# Tuning a minibinder against a SigE family sigma factor

The target is a SigE family RNA polymerase sigma factor from Actinomycetota.

Target sequence: MNSERDARFHDFVLARRAGLVRTATLLTAGDAHLAEDLVQSTLTKLYVAWPAFQRADNPDGYLRRVLVNALTDERRRQWWRRERPTSDPPDRPIPAQPGPGEVDDRLRTALRELPPRMRAAVVFRYYYDLDVADTAEALGCSQGTVKSQTARALDQLRAALQPRPTEQRVTS

Starting binder: SEAERLADLRRRLHDINDRLDRAAIEDDRERYAEAARELSELLDEGAPLAQSDEGIALLERYRGIDDSAREIIASRR

Co-folded model of the target and the binder:
Amino acid sequence: MNSERDARFHDFVLARRAGLVRTATLLTAGDAHLAEDLVQSTLTKLYVAWPAFQRADNPDGYLRRVLVNALTDERRRQWWRRERPTSDPPDRPIPAQPGPGEVDDRLRTALRELPPRMRAAVVFRYYYDLDVADTAEALGCSQGTVKSQTARALDQLRAALQPRPTEQRVTS
Amino acid sequence: SEAERLADLRRRLHDINDRLDRAAIEDDRERYAEAARELSELLDEGAPLAQSDEGIALLERYRGIDDSAREIIASRR
């Protein structure tokens, strides 16, 4: 009985893991370590809730909600823990500075600077082409919030990616 | 109607979740714990609405958030 449940869960993971990693990578703006942690948390939560998942009318929507919950949980856990680490290893390497004028790097930076809910709204609305209602369900907020978060996110991304190579233009 | 009760529950759950986020942003542990207790109470109050697939999914999502909030609070006495 329990081994049959485990086999069905295992088959589900084999079928969906690549998509989960892709979504987590987008939601974390390319932070591979955080994306891996997010996928692991998501799969753990899904295993615990496996019977309820099997009853869901919309399994893709259910999975998105679990993924967003895992992201929110990780953010809150990081906040709670920030007073702990004082016994650190040796000096960390100096992070590489981004190259000037590189569009891919500026997009990645702009995505990271979006608040997490705002970034998630853009990912669901434009990478996955979800409508406002499905995005609101995934984020756990109102449709009005999705519309405002998406609009603000696009404005910030558009400003960060302005195609002016020498000087910034203020009119648009 | 049951649709109106579910919509009200959804709105109240969204509001509590926003309060959890705000408390973390403002570094206010007491407001975080207060919102988490209210979340647990609201989930208990809303449990009878778990008759439709929509109600079940809503409650289950927020039970996950509730479980995480209790875990986080317990790790810091």

Every structure and binding verdict here comes from computation, not experiment.

## Helix 3 and the target's helical face

The first variant is E60→K, on the binder's third helix, where the glutamate only grazes target A49. Set against the starting design, our first incumbent, it shows a large predicted loss in affinity. No reliable bound arrangement emerges. So light a contact hardly explains this, but a negative-to-positive swap may be unwelcome near an arginine-rich target surface.

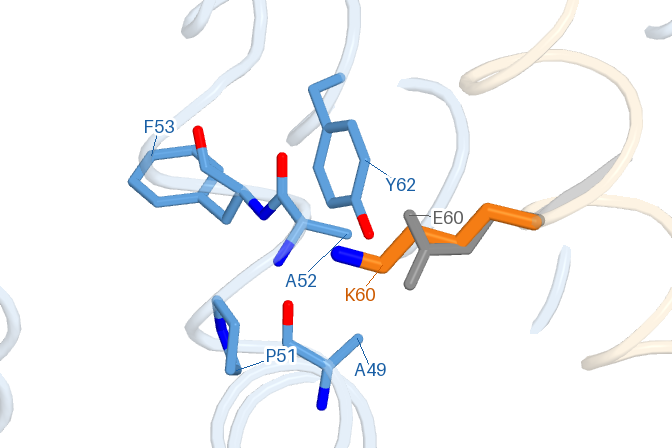
E60→K laid onto the incumbent's pose, with the old side chain gray, the new one orange, and target residues including A49, A52 and Y62 blue. In every panel, a dashed line is a polar contact in that particular model; only those that persist from model to model count as bonds in the text.

Binder S68 rests against target D73 and hydrogen bonds to it. Given S68→Y, the binder is expected to bind far worse. The model cannot place it with confidence, probably because a bulky ring does not fit where serine's small hydroxyl meets the aspartate.

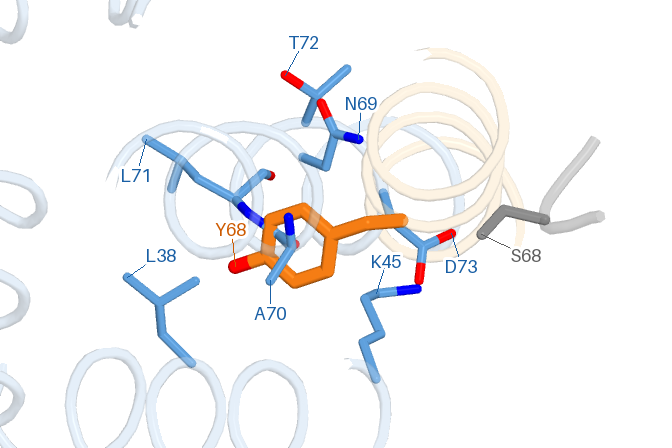
S68→Y laid onto the incumbent's pose, near target N69, T72 and D73.

## Helix 1 at target R76 and R117

Binder L20 lies against target R76. For L20→E, the predicted binding verdict is unfavorable. A glutamate beside an arginine might suggest a salt bridge, yet no dependable pose appears. Leucine may offer a nonpolar surface for the arginine's long side chain, which a carboxylate replaces poorly.

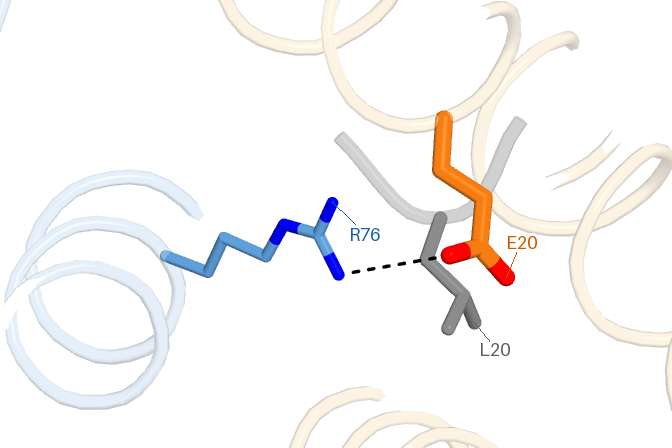
L20→E beside target R76.

Next door, binder D21 forms salt bridges with target R76 and R117. Grafting D21→Q onto the incumbent greatly loosens its modelled grip, and its placement becomes uncertain. Glutamine can still hydrogen bond, but it is longer and neutral, so the likely cost is the negative charge held between these arginines.

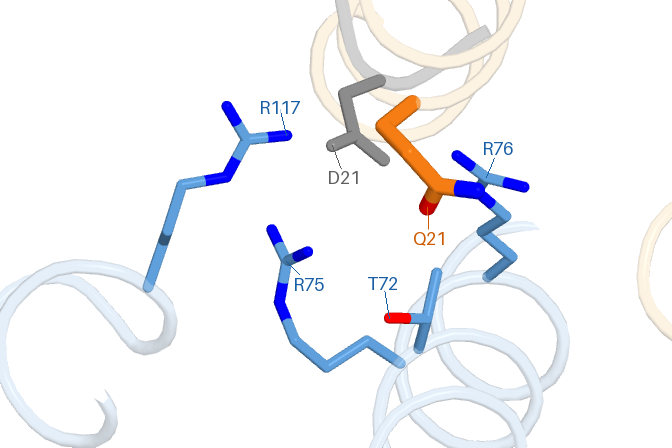
D21→Q laid onto the incumbent's pose, with target R76 and R117 among its neighbors.

## Helix 3 at target R65 and N69

Binder R61 leans on target R65 and N69, and hydrogen bonds to N69 and the backbone of target E137 and A138. Judged against the incumbent, R61→I confers diminished predicted binding. The complex is no longer well defined, plausibly because isoleucine's short, branched side chain cannot make those hydrogen bonds.

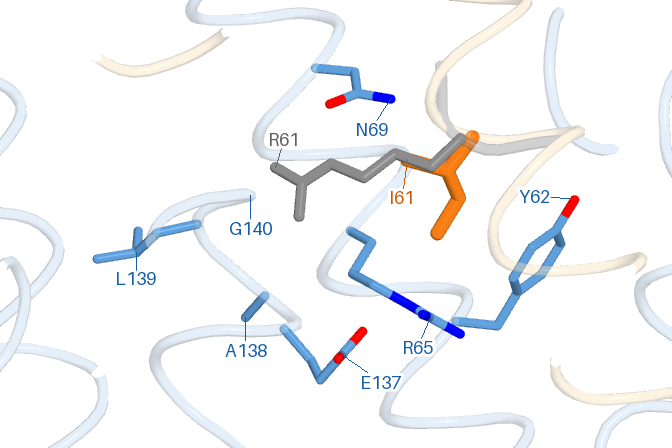
R61→I among target R65, N69, E137 and A138.

## Along helix 1

R22→D reverses the charge of a binder residue that has no lasting contact with the target. The bottom line is improved predicted binding, and this variant becomes the incumbent. D22 has no consistent partner here either, though binder H14 gains a hydrogen bond to the backbone of target C141. A reasonable inference is that a more negative helix 1 better complements the target's arginines.

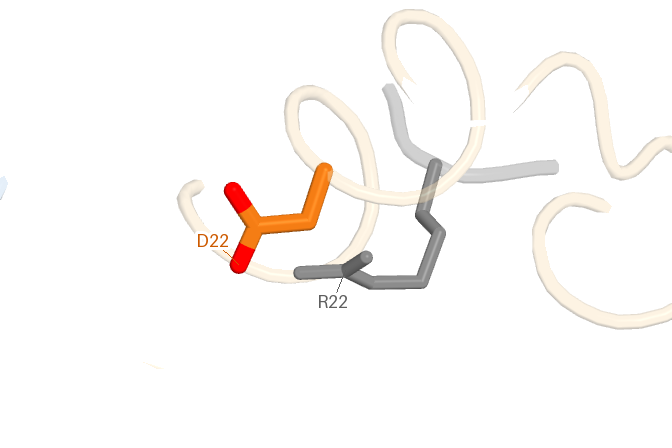
R22→D, with no target residue close enough to draw.

Besides making that bond, binder H14 nestles against target loop residues G140 and C141. Variant H14→N shows essentially no change in computed affinity, so the incumbent keeps histidine. Asparagine preserves the packing but not the hydrogen bond. Elsewhere, binder D53 loses a salt bridge to target R55, and binder R61 loses packing and a backbone hydrogen bond with target N69. Why these losses cost so little is unclear, but another medium-sized polar residue seems acceptable at 14.

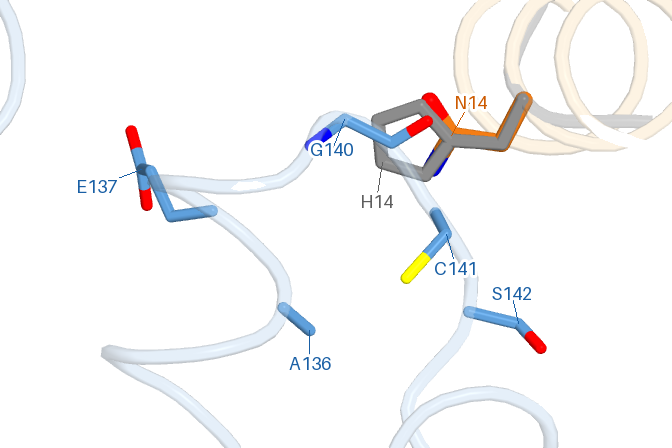
H14→N beside target G140, C141 and S142.

Binder A23 only brushes target W79. With A23→L, the binder is predicted to bind much worse, and it finds no convincing position on the target. The contacts do not explain this, though the extra bulk could disturb how helix 1 sits.

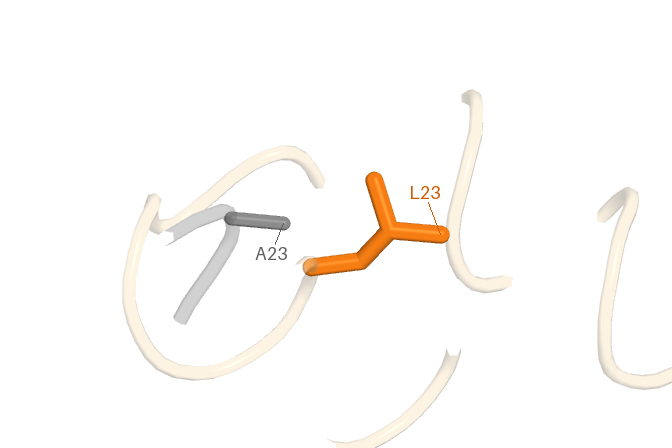
A23→L, with no target residue near enough to be shown.

Binder N17 hydrogen bonds to target R76 through both side chain and backbone, and also to the backbone of target G140. Looking at N17→S, the computed verdict is strongly unfavorable. No trustworthy pose remains. Serine is polar too, but probably too short to link the arginine and the loop.

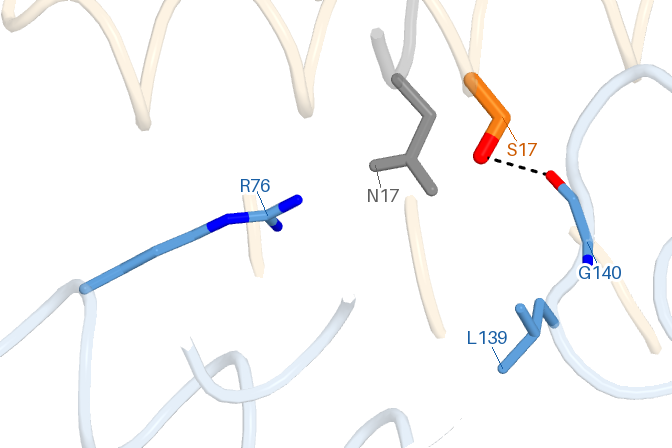
N17→S with target R76, L139 and G140.

## Helix 3 near target G140, R76 and W80

Y62→F + A69→N changes binder Y62, which hydrogen bonds to the backbone of target G140, and binder A69, which has no regular target partner. Grafting the pair onto the incumbent improves its predicted grip, and both mutations are carried forward alongside R22→D. Binder F62 now just skims G140, binder N69 lightly touches target R76, and binder D18 gains packing against target T145. The helices may settle a little differently, but neither mutation can be credited alone.

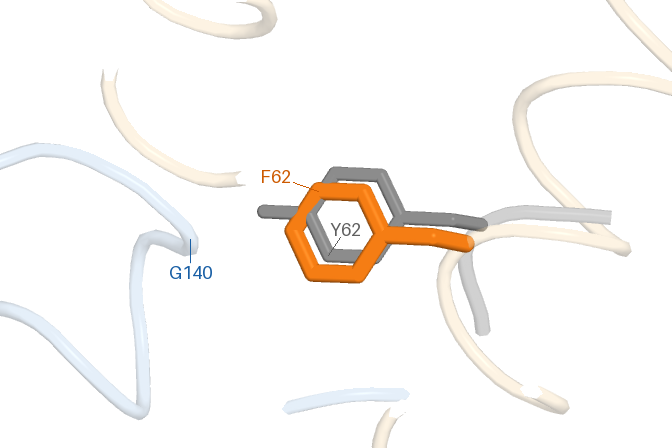
Y62→F on the binder, beside target G140.

Binder I73 sits against target W80. Judged against the new incumbent, I73→K confers sharply diminished binding in the model, with no clear docking arrangement. Isoleucine is a natural partner for a tryptophan ring, and lysine likely weakens that hydrophobic contact while adding positive charge near the target's arginines.

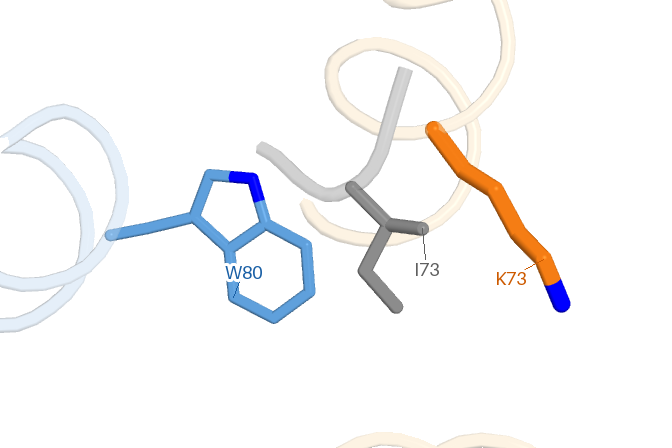
I73→K laid onto the incumbent's pose, next to target W80.

## The target's G140 loop and W79 patch

H14→G removes the binder side chain that lies on target G140 and C141 and bonds to the C141 backbone. The bottom line is poorer predicted binding. Glycine makes only a glancing contact with target R117. Losing the loop contacts is the likely cause, and glycine may also destabilize the helix.

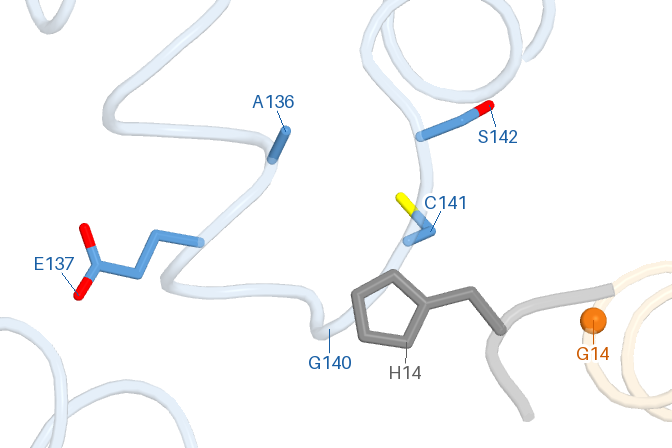
H14→G opposite target E137, G140 and C141.

Variant H14→L puts a hydrophobic side chain in place of the same loop-facing histidine. The result is a large loss in computed affinity. Leucine still meets target G140 and C141, but without the hydrogen bond. Binder D18 loses its hydrogen bond to target S142 and its packing on T145, although binder R29 gains a bond to the backbone of target R82. Since asparagine is tolerated without the C141 bond, polarity and shape probably matter more than that bond itself.

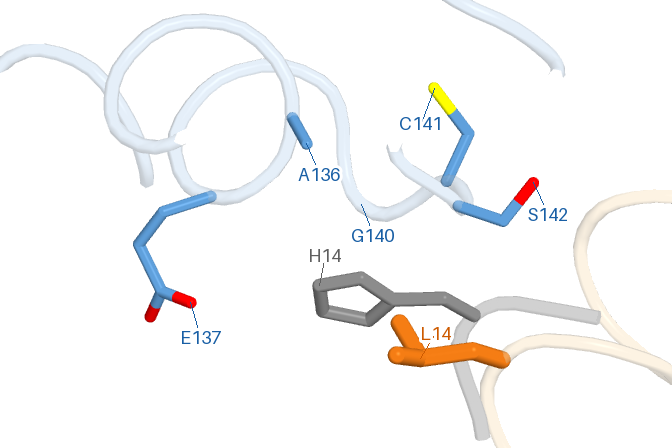
H14→L against target G140, C141 and S142.

A23→L + R29M pairs the swap at binder A23, which grazes target W79, with one on helix 2. There, R29→M replaces a residue that rests on target W79 and W80 and hydrogen bonds to the W80 backbone. Given both mutations, the binder is expected to bind far worse, and its pose is unresolved. A23→L alone is very damaging in an earlier incumbent, so it could account for the loss, and methionine's effect remains unknown.

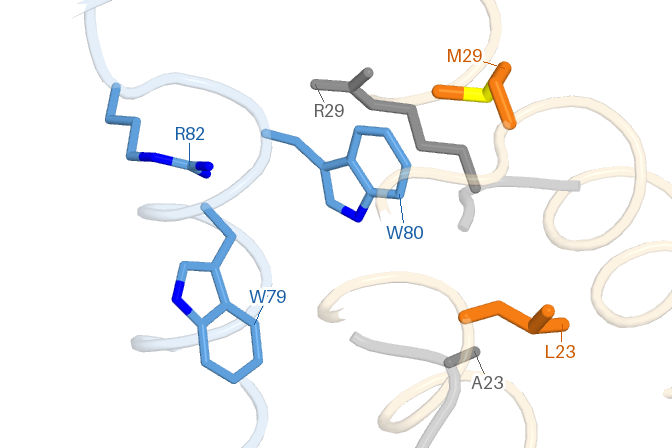
A23→L + R29→M with target W79, W80 and R82.

H14→D + A24→E places acids at binder H14, on the target's G140 loop, and binder A24, which lies against target W79. The predicted verdict is unfavorable. E24 keeps the W79 contact and adds packing and a salt bridge with target R75, while D14 only skims target R117, C141, S142 and T145. The binder shifts: its R10 loses a salt bridge to target E137, and its N17 loses the backbone-mediated bonds with target R76 and G140. Those losses seem to outweigh the new salt bridge, though either mutation could be responsible.

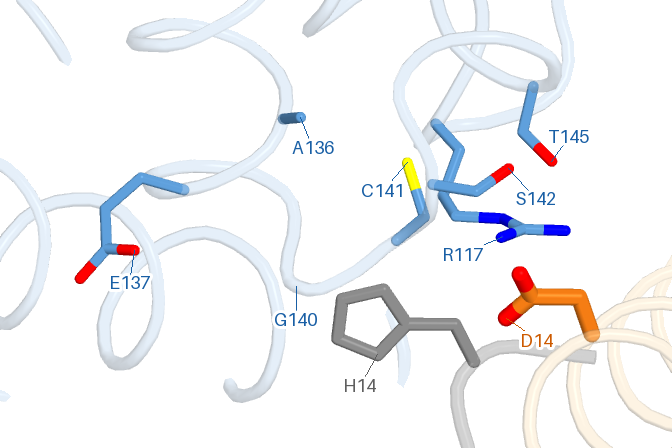
H14→D near target R117, C141, S142 and T145.

## Helix 3 beside target R65

R61→Q replaces a binder arginine that hydrogen bonds to target N69 and the backbone of E137 and A138, and presses against the similarly charged target R65. Grafting it onto the incumbent improves the modelled grip, and the mutation is kept. Glutamine gives up the backbone bonds, retains the bond to target N69, and lies against target Y62 and R65. Binder H14 gains a hydrogen bond to target R65 and packing on E137, while binder A57 meets target Y62. Isoleucine also removes the charge but fares worse, so the likely benefit is relieving repulsion while keeping a polar partner for target N69.

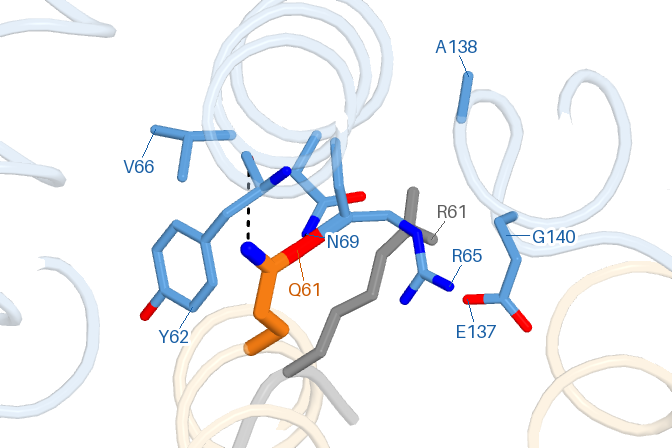
R61→Q among target Y62, R65 and N69.

## The whole interface

The best design of the series carries R22→D + R61→Q + Y62→F + A69→N. It is predicted to bind far better than the start, with a confidently modelled interface.

Its sequence: SEAERLADLRRRLHDINDRLDDAAIEDDRERYAEAARELSELLDEGAPLAQSDEGIALLEQFRGIDDSNREIIASRR

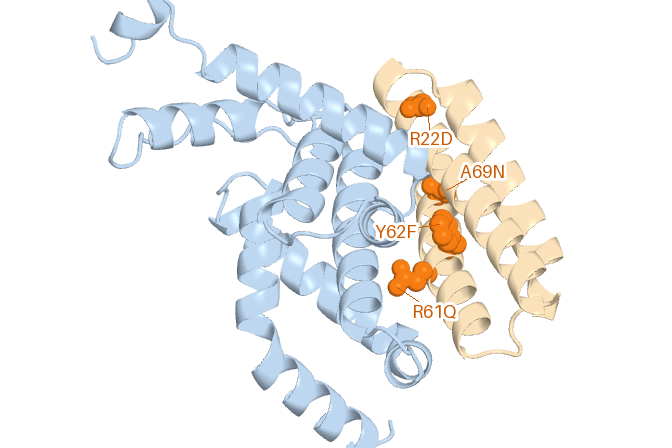
The final complex, with the target pale blue, the binder pale orange, and side chains that differ from the start as orange spheres.

The predictions favor an acidic helix 1 facing target R76 and R117. Binder D21 bridges both, and in the final complex binder D22 also pairs with R117. Acid is not welcome everywhere, though: binder position 20 does better with leucine against R76.

Around the target's G140 loop, the models prefer polar side chains with enough reach: histidine or asparagine at binder position 14, and asparagine at 17. Binder D18 adds hydrogen bonds to target S142 and T145. On helix 3, they favor neutral, polar Q61 beside target R65 and N69, and small S68 against target D73. Binder F62 and N69 are supported only as a pair. Target W79 and W80 are covered by binder A24, R29, Y32, I72 and I73, which supply largely nonpolar packing surfaces.

What the predictions discourage in the binder is added bulk at 23 or 68, lysine at 60 or 73, loss of the charge at 21, a shortened side chain at 17, glycine at 14, and a purely hydrophobic residue at 14 or 61.